# Mutating a helical minibinder against a bacterial antibiotic biosynthesis monooxygenase

The binder covered a mostly helical patch on a bacterial antibiotic biosynthesis monooxygenase. Small and nonpolar residues formed the middle of this surface, with lysines, acidic residues and a serine around them. The binder was a 66-residue miniprotein with two helices joined by a loop. All structures and outcomes described here were predicted by a model, and none was measured in an experiment.

Target sequence: MPVFRLTEFTSRDMSKMVEFAETIREEVAAAGAEFIDVISVGEGKGIVIAKYATQAKMEAATEINKAAFGKMIAAGIVDSDSIRGQSGEITFSF

Starting binder sequence: SLRARMIAEEIDRKENIVDLIEDFIEIAKRSKEPEAEEYIERLRKIKEEKKQRIEELKAELAEVQN

Backbone model:
């Protein structure tokens, strides 16, 4: 059963967030997601949307995802207070 | 009171964030990246700042409840 992980965050500088994401593209590709997108929803707010073929693949990717966020927090790119994550199975798709 | 409930909820949220930062630190310690020690130190500083803020909120909560 495919699953989505959504991680909300706030960044003081979305341009730097994008630059950082380019530097870790290969690391993130190793996570095994079908895709990972970062979308901007305005006012420095973003959402990381990741799709995995299975719950097990999403769980296996958790350390890579956490490593990326930890680095962004350490660099001051992401506000640690803003991070909110959730996940769920895709129960229907058009 | 409404104010006390709001402060308690903020404390809970920040404690969850401290737990999350601790997860980031533990993952970084297992990393073989040459820069891991530097960003672990930065994460520890952020964690301590959050812990200090939590103690301030706890003191504020105690004043509101008394």
């Amino acid at each position: 059963m495919p699953v989505f992980r959504l991680t909300e965050f706030t960044s003081r500088d979305m341009s730097k967030m994008v630059e950082f994401a380019e530097t870790i593209r290969e690391e993130v590709a190793a996570a095994g997601a079908e895709f990972i997108d970062v979308i901007s929803v305005g006012e420095g707010k973003g959402i990381v949307i990741a799709k995995y073929a299975t719950q097990a693949k999403m769980e296996a990717a958790t350390e890579i995802n956490k490593a990326a966020f930890g680095k962004m927090i350490a660099a001051g790119i992401v506000d640690s207070d803003s991070i909110r994550g959730q996940s769920g199975e895709i129960t229907f798709s058009f | 009171s409404l104010r006390a409930r709001m402060i308690a909820e903020e404390i809970d949220r920040k404690e969850n964030i401290v737990d999350l930062i601790e997860d980031f630190i533990e993952i970084a310690k297992r990393s073989k990246e040459p820069e891991a020690e530097e960003y672990i130190e930065r994460l520890r500083k952020i964690k301590e700042e959050k812990k200090q803020r939590i103690e301030e909120l706890k003191a504020e909560l105690a004043e509101v409840q008394n």

At the start, L20, F24 and I27 of the binder's first helix lay against the patch, alongside Y39, R42, L43 and I46 of its second. Salt bridges joined binder K14 and K50 to target D81, binder D23 to target K66, binder R30 to target E63, and binder E33 to target K71.

## Round 1: R42D/L43I

R42D/L43I was expected to reduce affinity relative to the starting design and was dropped. On the binder's second helix, R42 had rested against target A74, and L43 against target I73 and A74. The variant could not be placed reliably on the target, so its contacts offered no explanation, and neither mutation could be singled out.

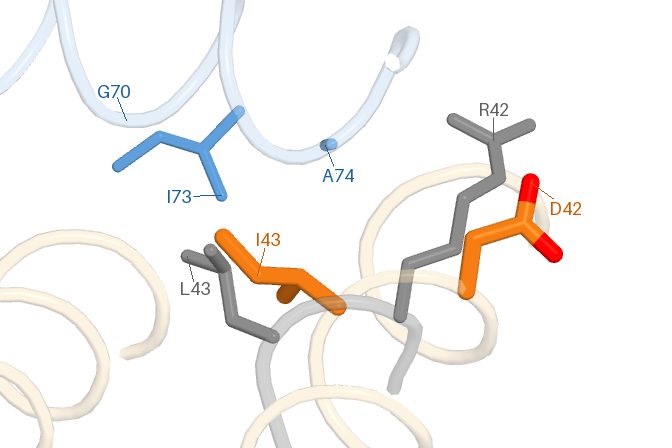
R42D/L43I beside target G70, I73 and A74, with old side chains in gray, new ones in orange and target residues in blue. Dashes in these pictures mark polar contacts in a single prediction; the discussion ignores those that don't recur across predictions.

## Round 2: K14N/F24N

With K14N/F24N, predicted affinity fell sharply. On the binder's first helix, K14 had formed a salt bridge with target D81, while F24 had covered target K66, F69, G70 and I73. No dependable bound arrangement emerged. Asparagine supplies neither a positive charge nor much nonpolar surface, so either loss could have mattered.

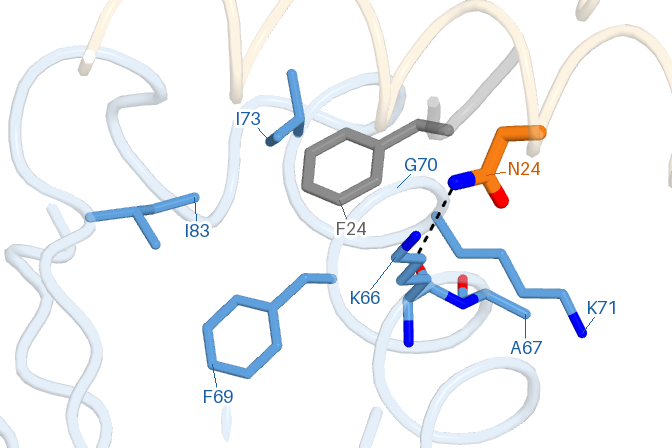
F24N with nearby target residues, including K66, F69, G70 and I73.

## Round 3: I17A/R42T

I17A/R42T was predicted to stabilize the complex greatly, and both mutations were carried forward. Binder I17, on the first helix, had touched target S80 and D81, whereas A17 lay against S80 alone. Binder T42 kept the arginine's contact with target A74, and binder R13 no longer sat close to the like-charged target R84. Smaller side chains may have let the helices settle more comfortably, but the share due to each mutation was unknown.

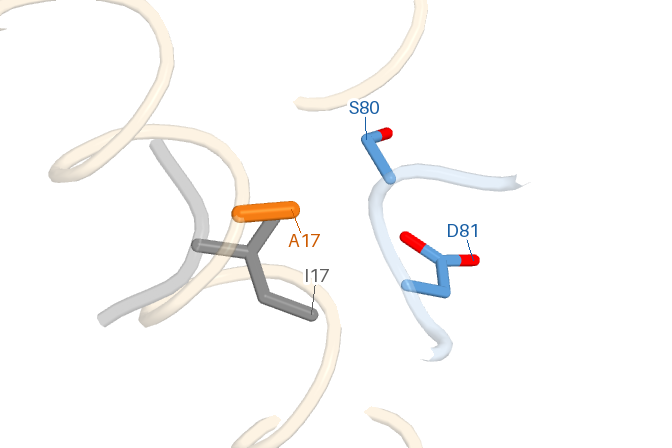
I17A next to target S80 and D81.

## Round 4: R30Y

R30Y lowered predicted affinity compared with the best design so far. Binder R30, late in the first helix, had paired with target E63, while the tyrosine found no lasting contact. Losing the positive charge opposite this glutamate was the likely cost.

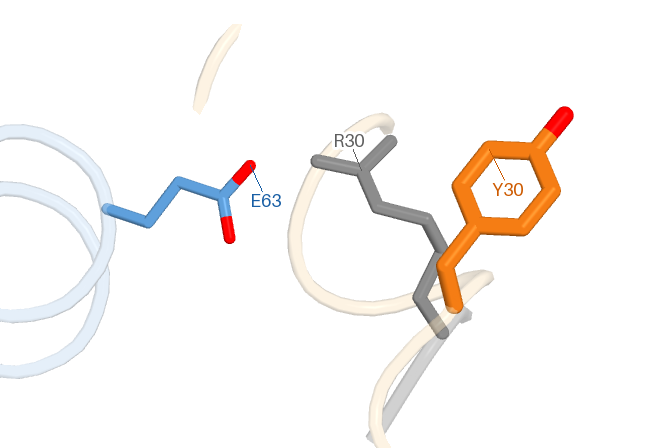
R30Y and target E63.

## Round 5: I27Y/T42Y

The pair I27Y/T42Y was expected to reduce affinity substantially. Each tyrosine kept its predecessor's partners: target E63 and K66 for binder position 27 on the first helix, and target A74 for position 42 on the second. However, the salt bridge from binder R30 to target E63 disappeared. The larger rings seemed to disturb the fit without reaching anything new.

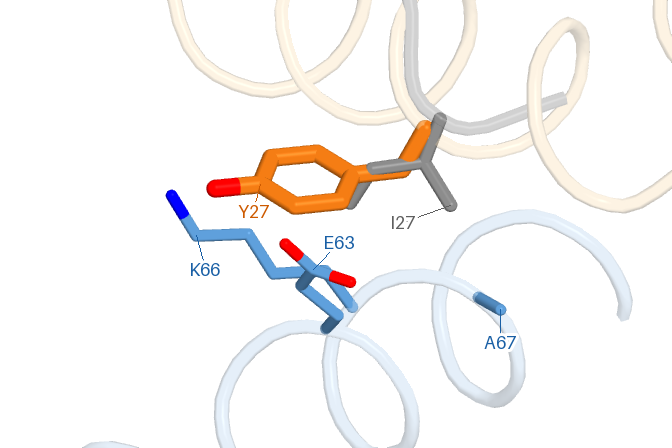
I27Y alongside target E63, K66 and A67.

## Round 6: R13L/F24W

R13L/F24W was predicted to destabilize the complex strongly. Binder R13 had only grazed target D81, and L13 was similarly marginal near target D81 and R84. Binder W24 retained the phenylalanine's contacts, reached target I83 and formed a hydrogen bond to the backbone of target K66. These apparent gains did not explain the outcome.

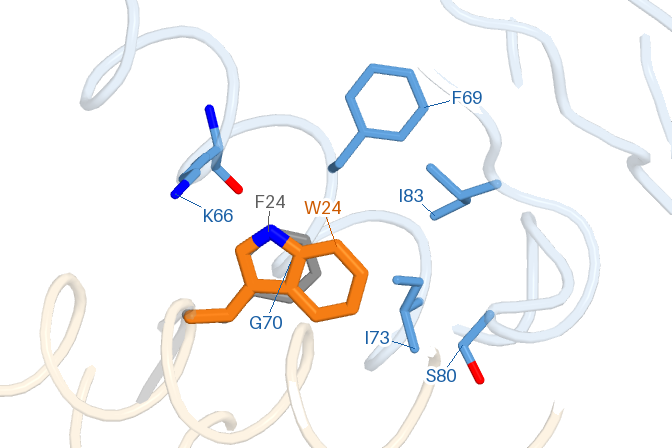
F24W among target K66, F69, G70, I73, S80 and I83.

## Round 7: I27Y

Predicted affinity fell with I27Y alone. The tyrosine again lay against target E63 and K66, and binder R30 again lost its salt bridge to target E63. New contacts from binder D23 to target K66 and from binder L43 to target G70 apparently did not compensate. As in round 4, the decline accompanied the loss of that bridge. The steeper fall in round 5, on the same parent, suggested that T42Y carried a cost of its own.

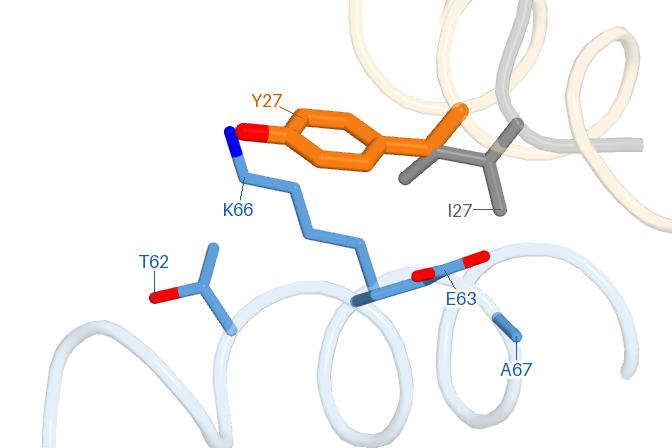
I27Y with target T62, E63, K66 and A67.

## Round 8: A28F/L43F

A28F/L43F was expected to enhance affinity, and both mutations joined I17A/R42T in the best design so far. Binder A28 had made no persistent contact, but F28 reached from the first helix to target A67 and K71. Binder F43 lay over target G70 and A74, where leucine had met I73 and A74, and binder I46 lost touch with target I73. Glycine and alanine leave shallow spaces on a helix that aromatic rings can cover, a plausible benefit of either mutation.

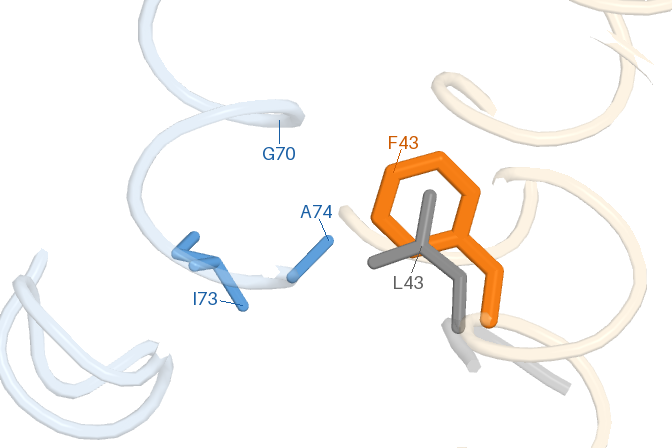
L43F beside target G70, I73 and A74.

## Round 9: R13K

R13K left predicted affinity essentially unchanged and was not kept. The arginine, on the binder's first helix, had brushed target D81, and the lysine made only glancing contact with target D81 and R84. This peripheral position seemed to accept either positive side chain.

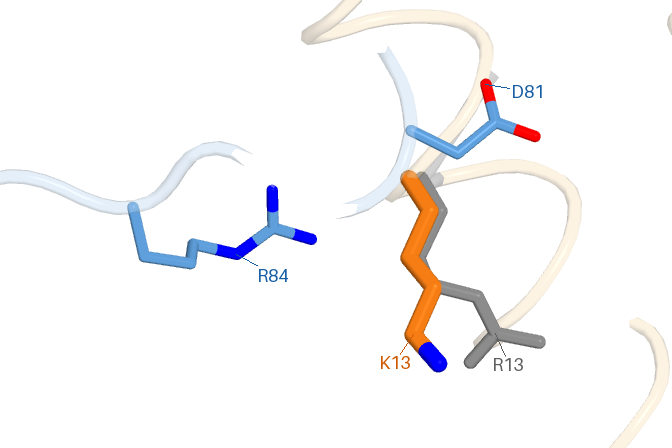
R13K near target D81 and R84.

## Round 10: I21E/E33L

Predicted affinity dropped steeply with I21E/E33L. Binder I21 had only skimmed target S80. Binder E33, in the loop, had formed a salt bridge with target K71 while lying near the like-charged target E27. The variant's placement was too uncertain to assign contacts. Removing the loop's charge, adding a charge on the first helix, or both may have been responsible.

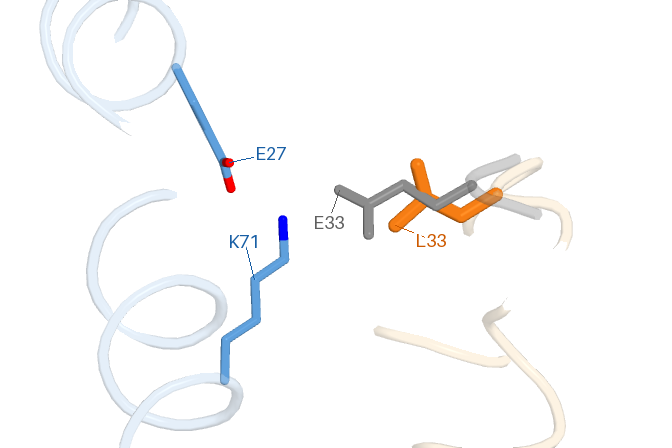
E33L with target E27 and K71.

## Round 11: E33D

E33D made no appreciable difference to predicted affinity, so glutamate stayed. Binder D33 preserved the salt bridge to target K71 and was no longer close to target E27. Either acid appeared able to serve the lysine, and relieving the nearby repulsion brought no evident benefit.

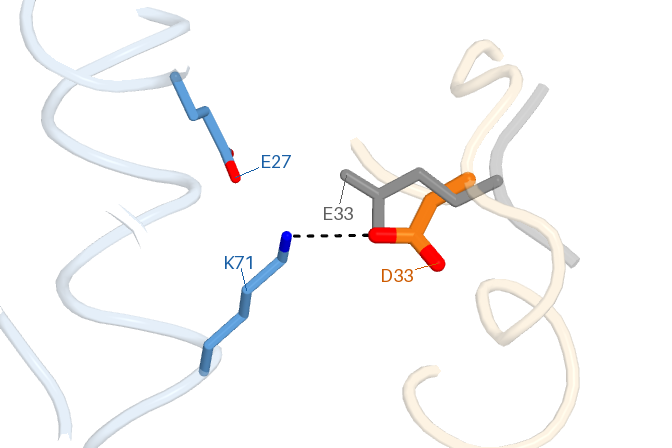
E33D beside target E27 and K71.

## Round 12: A17G

A17G was predicted to destabilize the complex. The methyl group of binder A17 had rested on target S80, whereas glycine scarcely reached target S80 or D81. Glycine also favors a helix less than alanine does, so both lost contact and added flexibility may have contributed.

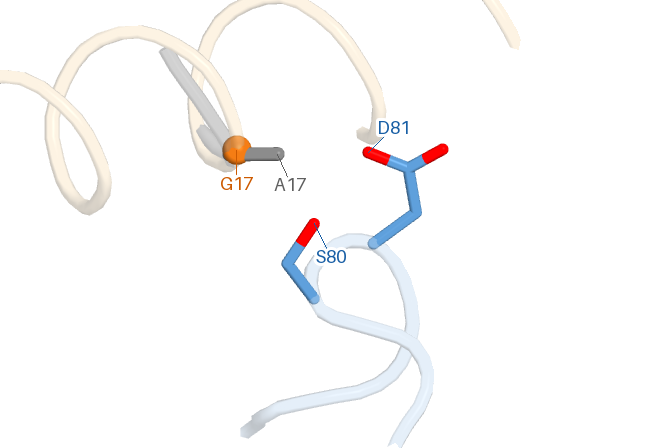
A17G near target S80 and D81.

## Round 13: E33W

E33W was expected to reduce affinity greatly. The tryptophan in the binder's loop lay against target K71 but could not replace the salt bridge. Set beside the tolerated aspartate, this suggested that the position needed a negative charge, although the ring's bulk may have added to the penalty.

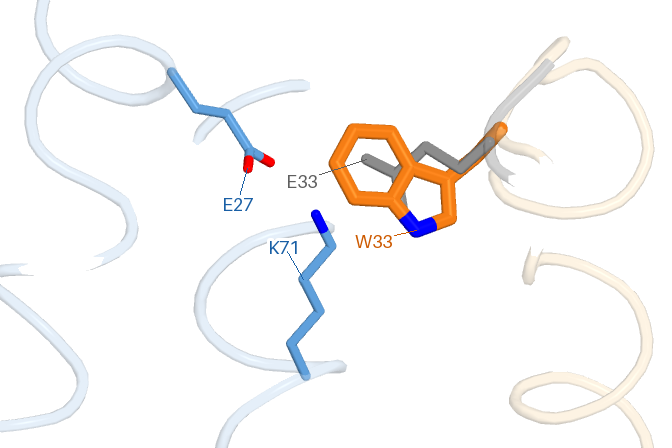
E33W alongside target E27 and K71.

## Round 14: F24W

On its own, F24W lowered predicted affinity. As in round 6, binder W24 kept the contacts with target K66, F69, G70 and I73, and added target I83 and a hydrogen bond to the K66 backbone. Binder R13, I27 and F43 also gained contacts with target R84, A67 and I73, respectively. The broader interface did not account for the decline; tryptophan may simply have been too large to fit without strain.

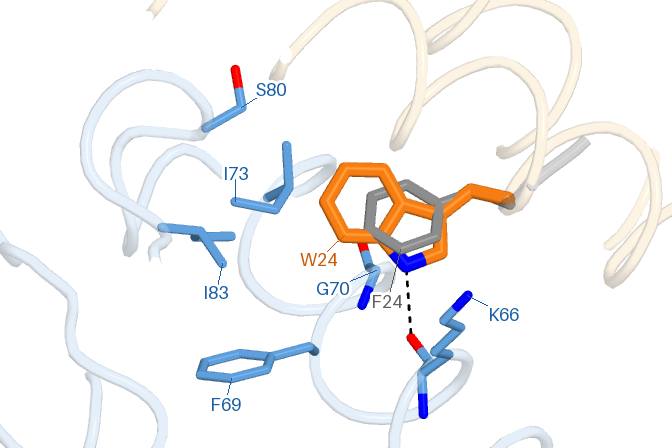
F24W with target K66, F69, G70, I73, S80 and I83.

## Round 15: F24I

Predicted affinity rose with F24I, which was carried into the best design so far. Binder I24 touched target K66 and G70, giving up the ring's contacts with F69 and I73, while binder L20 gained a contact with target K66. With F28 and F43 already in the binder, a more compact nonpolar residue may have eased crowding. That reading also fitted the results for the larger tryptophan and, less directly, the polar asparagine.

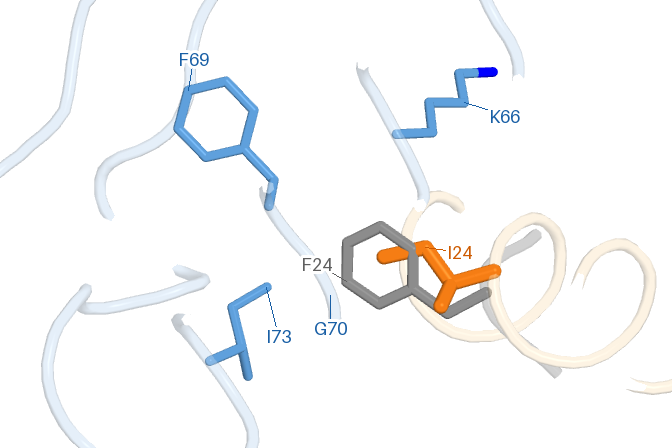
F24I beside target K66, F69, G70 and I73.

## Round 16: F28Y/E33G

F28Y/E33G was predicted to destabilize the complex severely. Binder Y28 stayed against target A67 and K71 and added a hydrogen bond to the A67 backbone. Binder G33 lost the salt bridge to target K71 and made no lasting contact. The missing acid was a plausible cause given the other variants at position 33, but a cost from the tyrosine could not be excluded.

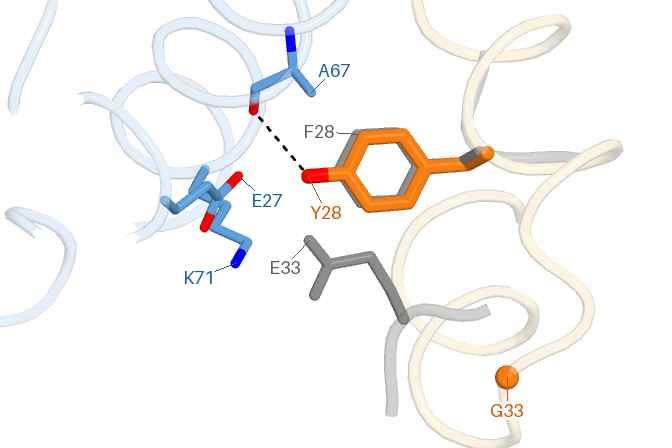
F28Y/E33G with target E27, A67 and K71.

## Round 17: I21L/F28V

I21L/F28V was expected to reduce affinity. Binder L21 lost the isoleucine's faint contact with target S80, and binder V28 no longer reached target A67 or K71. A hydrogen bond appeared between binder N16 and the backbone of target I83. The ring's contacts looked like the greater loss, though the mutations were not tested separately.

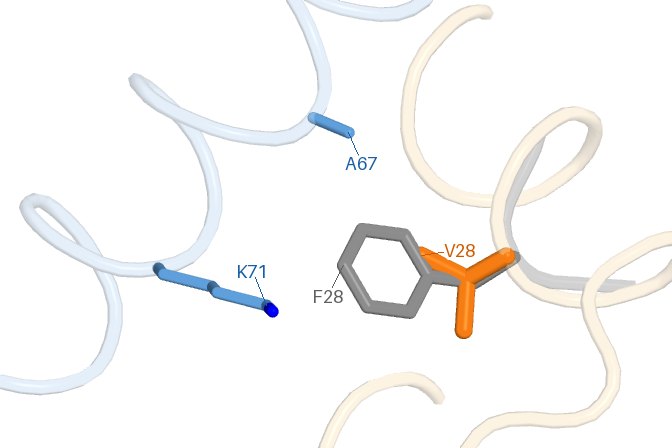
F28V and target A67 and K71.

## Round 18: A17T

With A17T, predicted affinity fell. Binder T17 kept the contact with target S80 and formed hydrogen bonds to its backbone and to target D81. Meanwhile, binder K50 lost its hydrogen bond to target S80, and binder R13 again approached the like-charged target R84, as it had when position 17 was isoleucine. A branched side chain here may have disturbed its neighbors, while glycine offered too little.

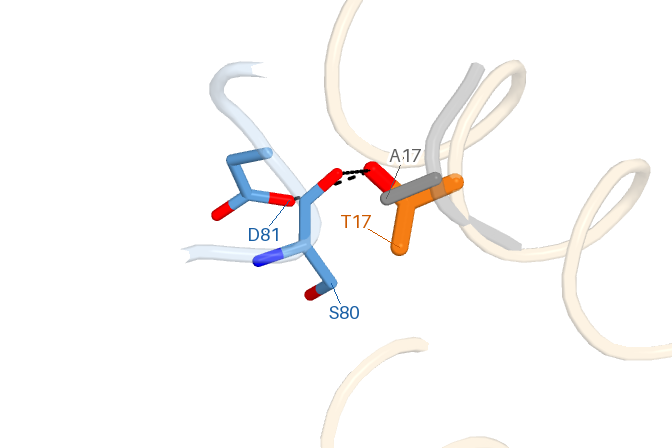
A17T next to target S80 and D81.

## Round 19: E55R/A59E

Predicted affinity held about level with E55R/A59E, and the pair was not adopted. Both positions lay toward the end of the binder's second helix and had no sustained contact with the target before or after, which probably explained why their charges mattered so little.

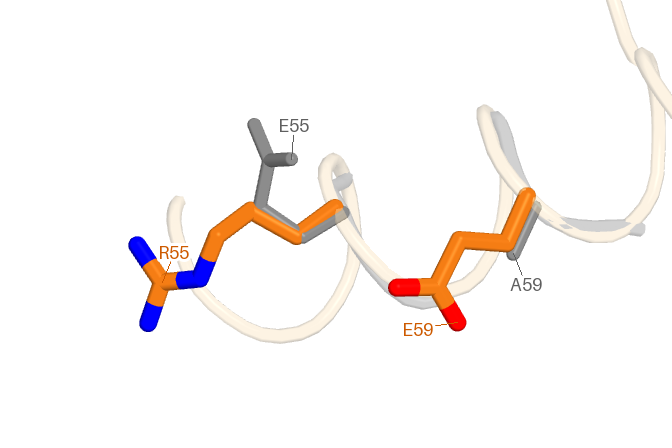
E55R/A59E on the binder, with no target residue near enough to be drawn.

## The final design: I17A/F24I/A28F/R42T/L43F

The best design overall came from round 15 and included the mutations kept in rounds 3 and 8. Its predicted affinity was far above that of the start, and its interface was modelled with confidence.

Final binder sequence: SLRARMIAEEIDRKENAVDLIEDIIEIFKRSKEPEAEEYIETFRKIKEEKKQRIEELKAELAEVQN

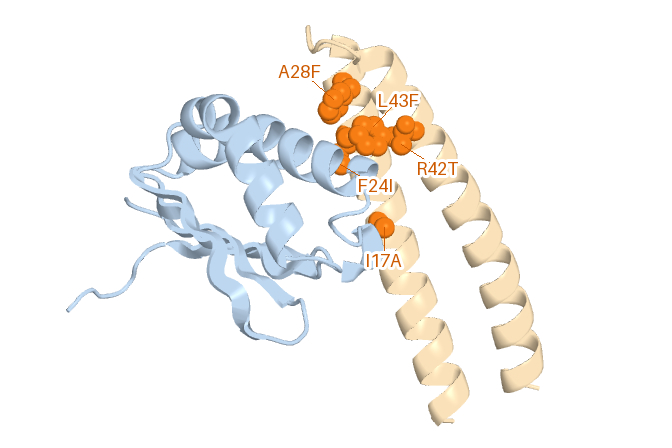
The whole final complex, with the target in pale blue, the binder in pale orange and side chains that differ from the start as orange spheres.

## What this target wants from a binder

The predictions favored a nonpolar center sized to the target's shallow helical surface. At binder position 24, over target K66 and G70, isoleucine was preferred to phenylalanine, and phenylalanine to tryptophan. Phenylalanines at binder positions 28 and 43, favored as a pair, covered target A67, G70, K71 and A74, with binder L20, I27 and Y39 completing the face. Alanine at binder position 17, against target S80, was preferred to glycine or threonine. It arrived together with the compact binder T42, against target A74.

Around this center, the predictions favored complementary charges. The clearest cases were an acid, glutamate or aspartate, at binder position 33 for target K71, and arginine at binder position 30 for target E63. Binder D23 also paired with target K66, and binder K14 and K50 with target D81, though none of these was tested alone.

The predictions argued against removing those charge pairs, against tyrosine at binder position 27 and probably 42, and against tryptophan at binder positions 24 and 33. Extra contacts alone were a poor guide: F24W and A17T both added hydrogen bonds, and both lowered predicted affinity.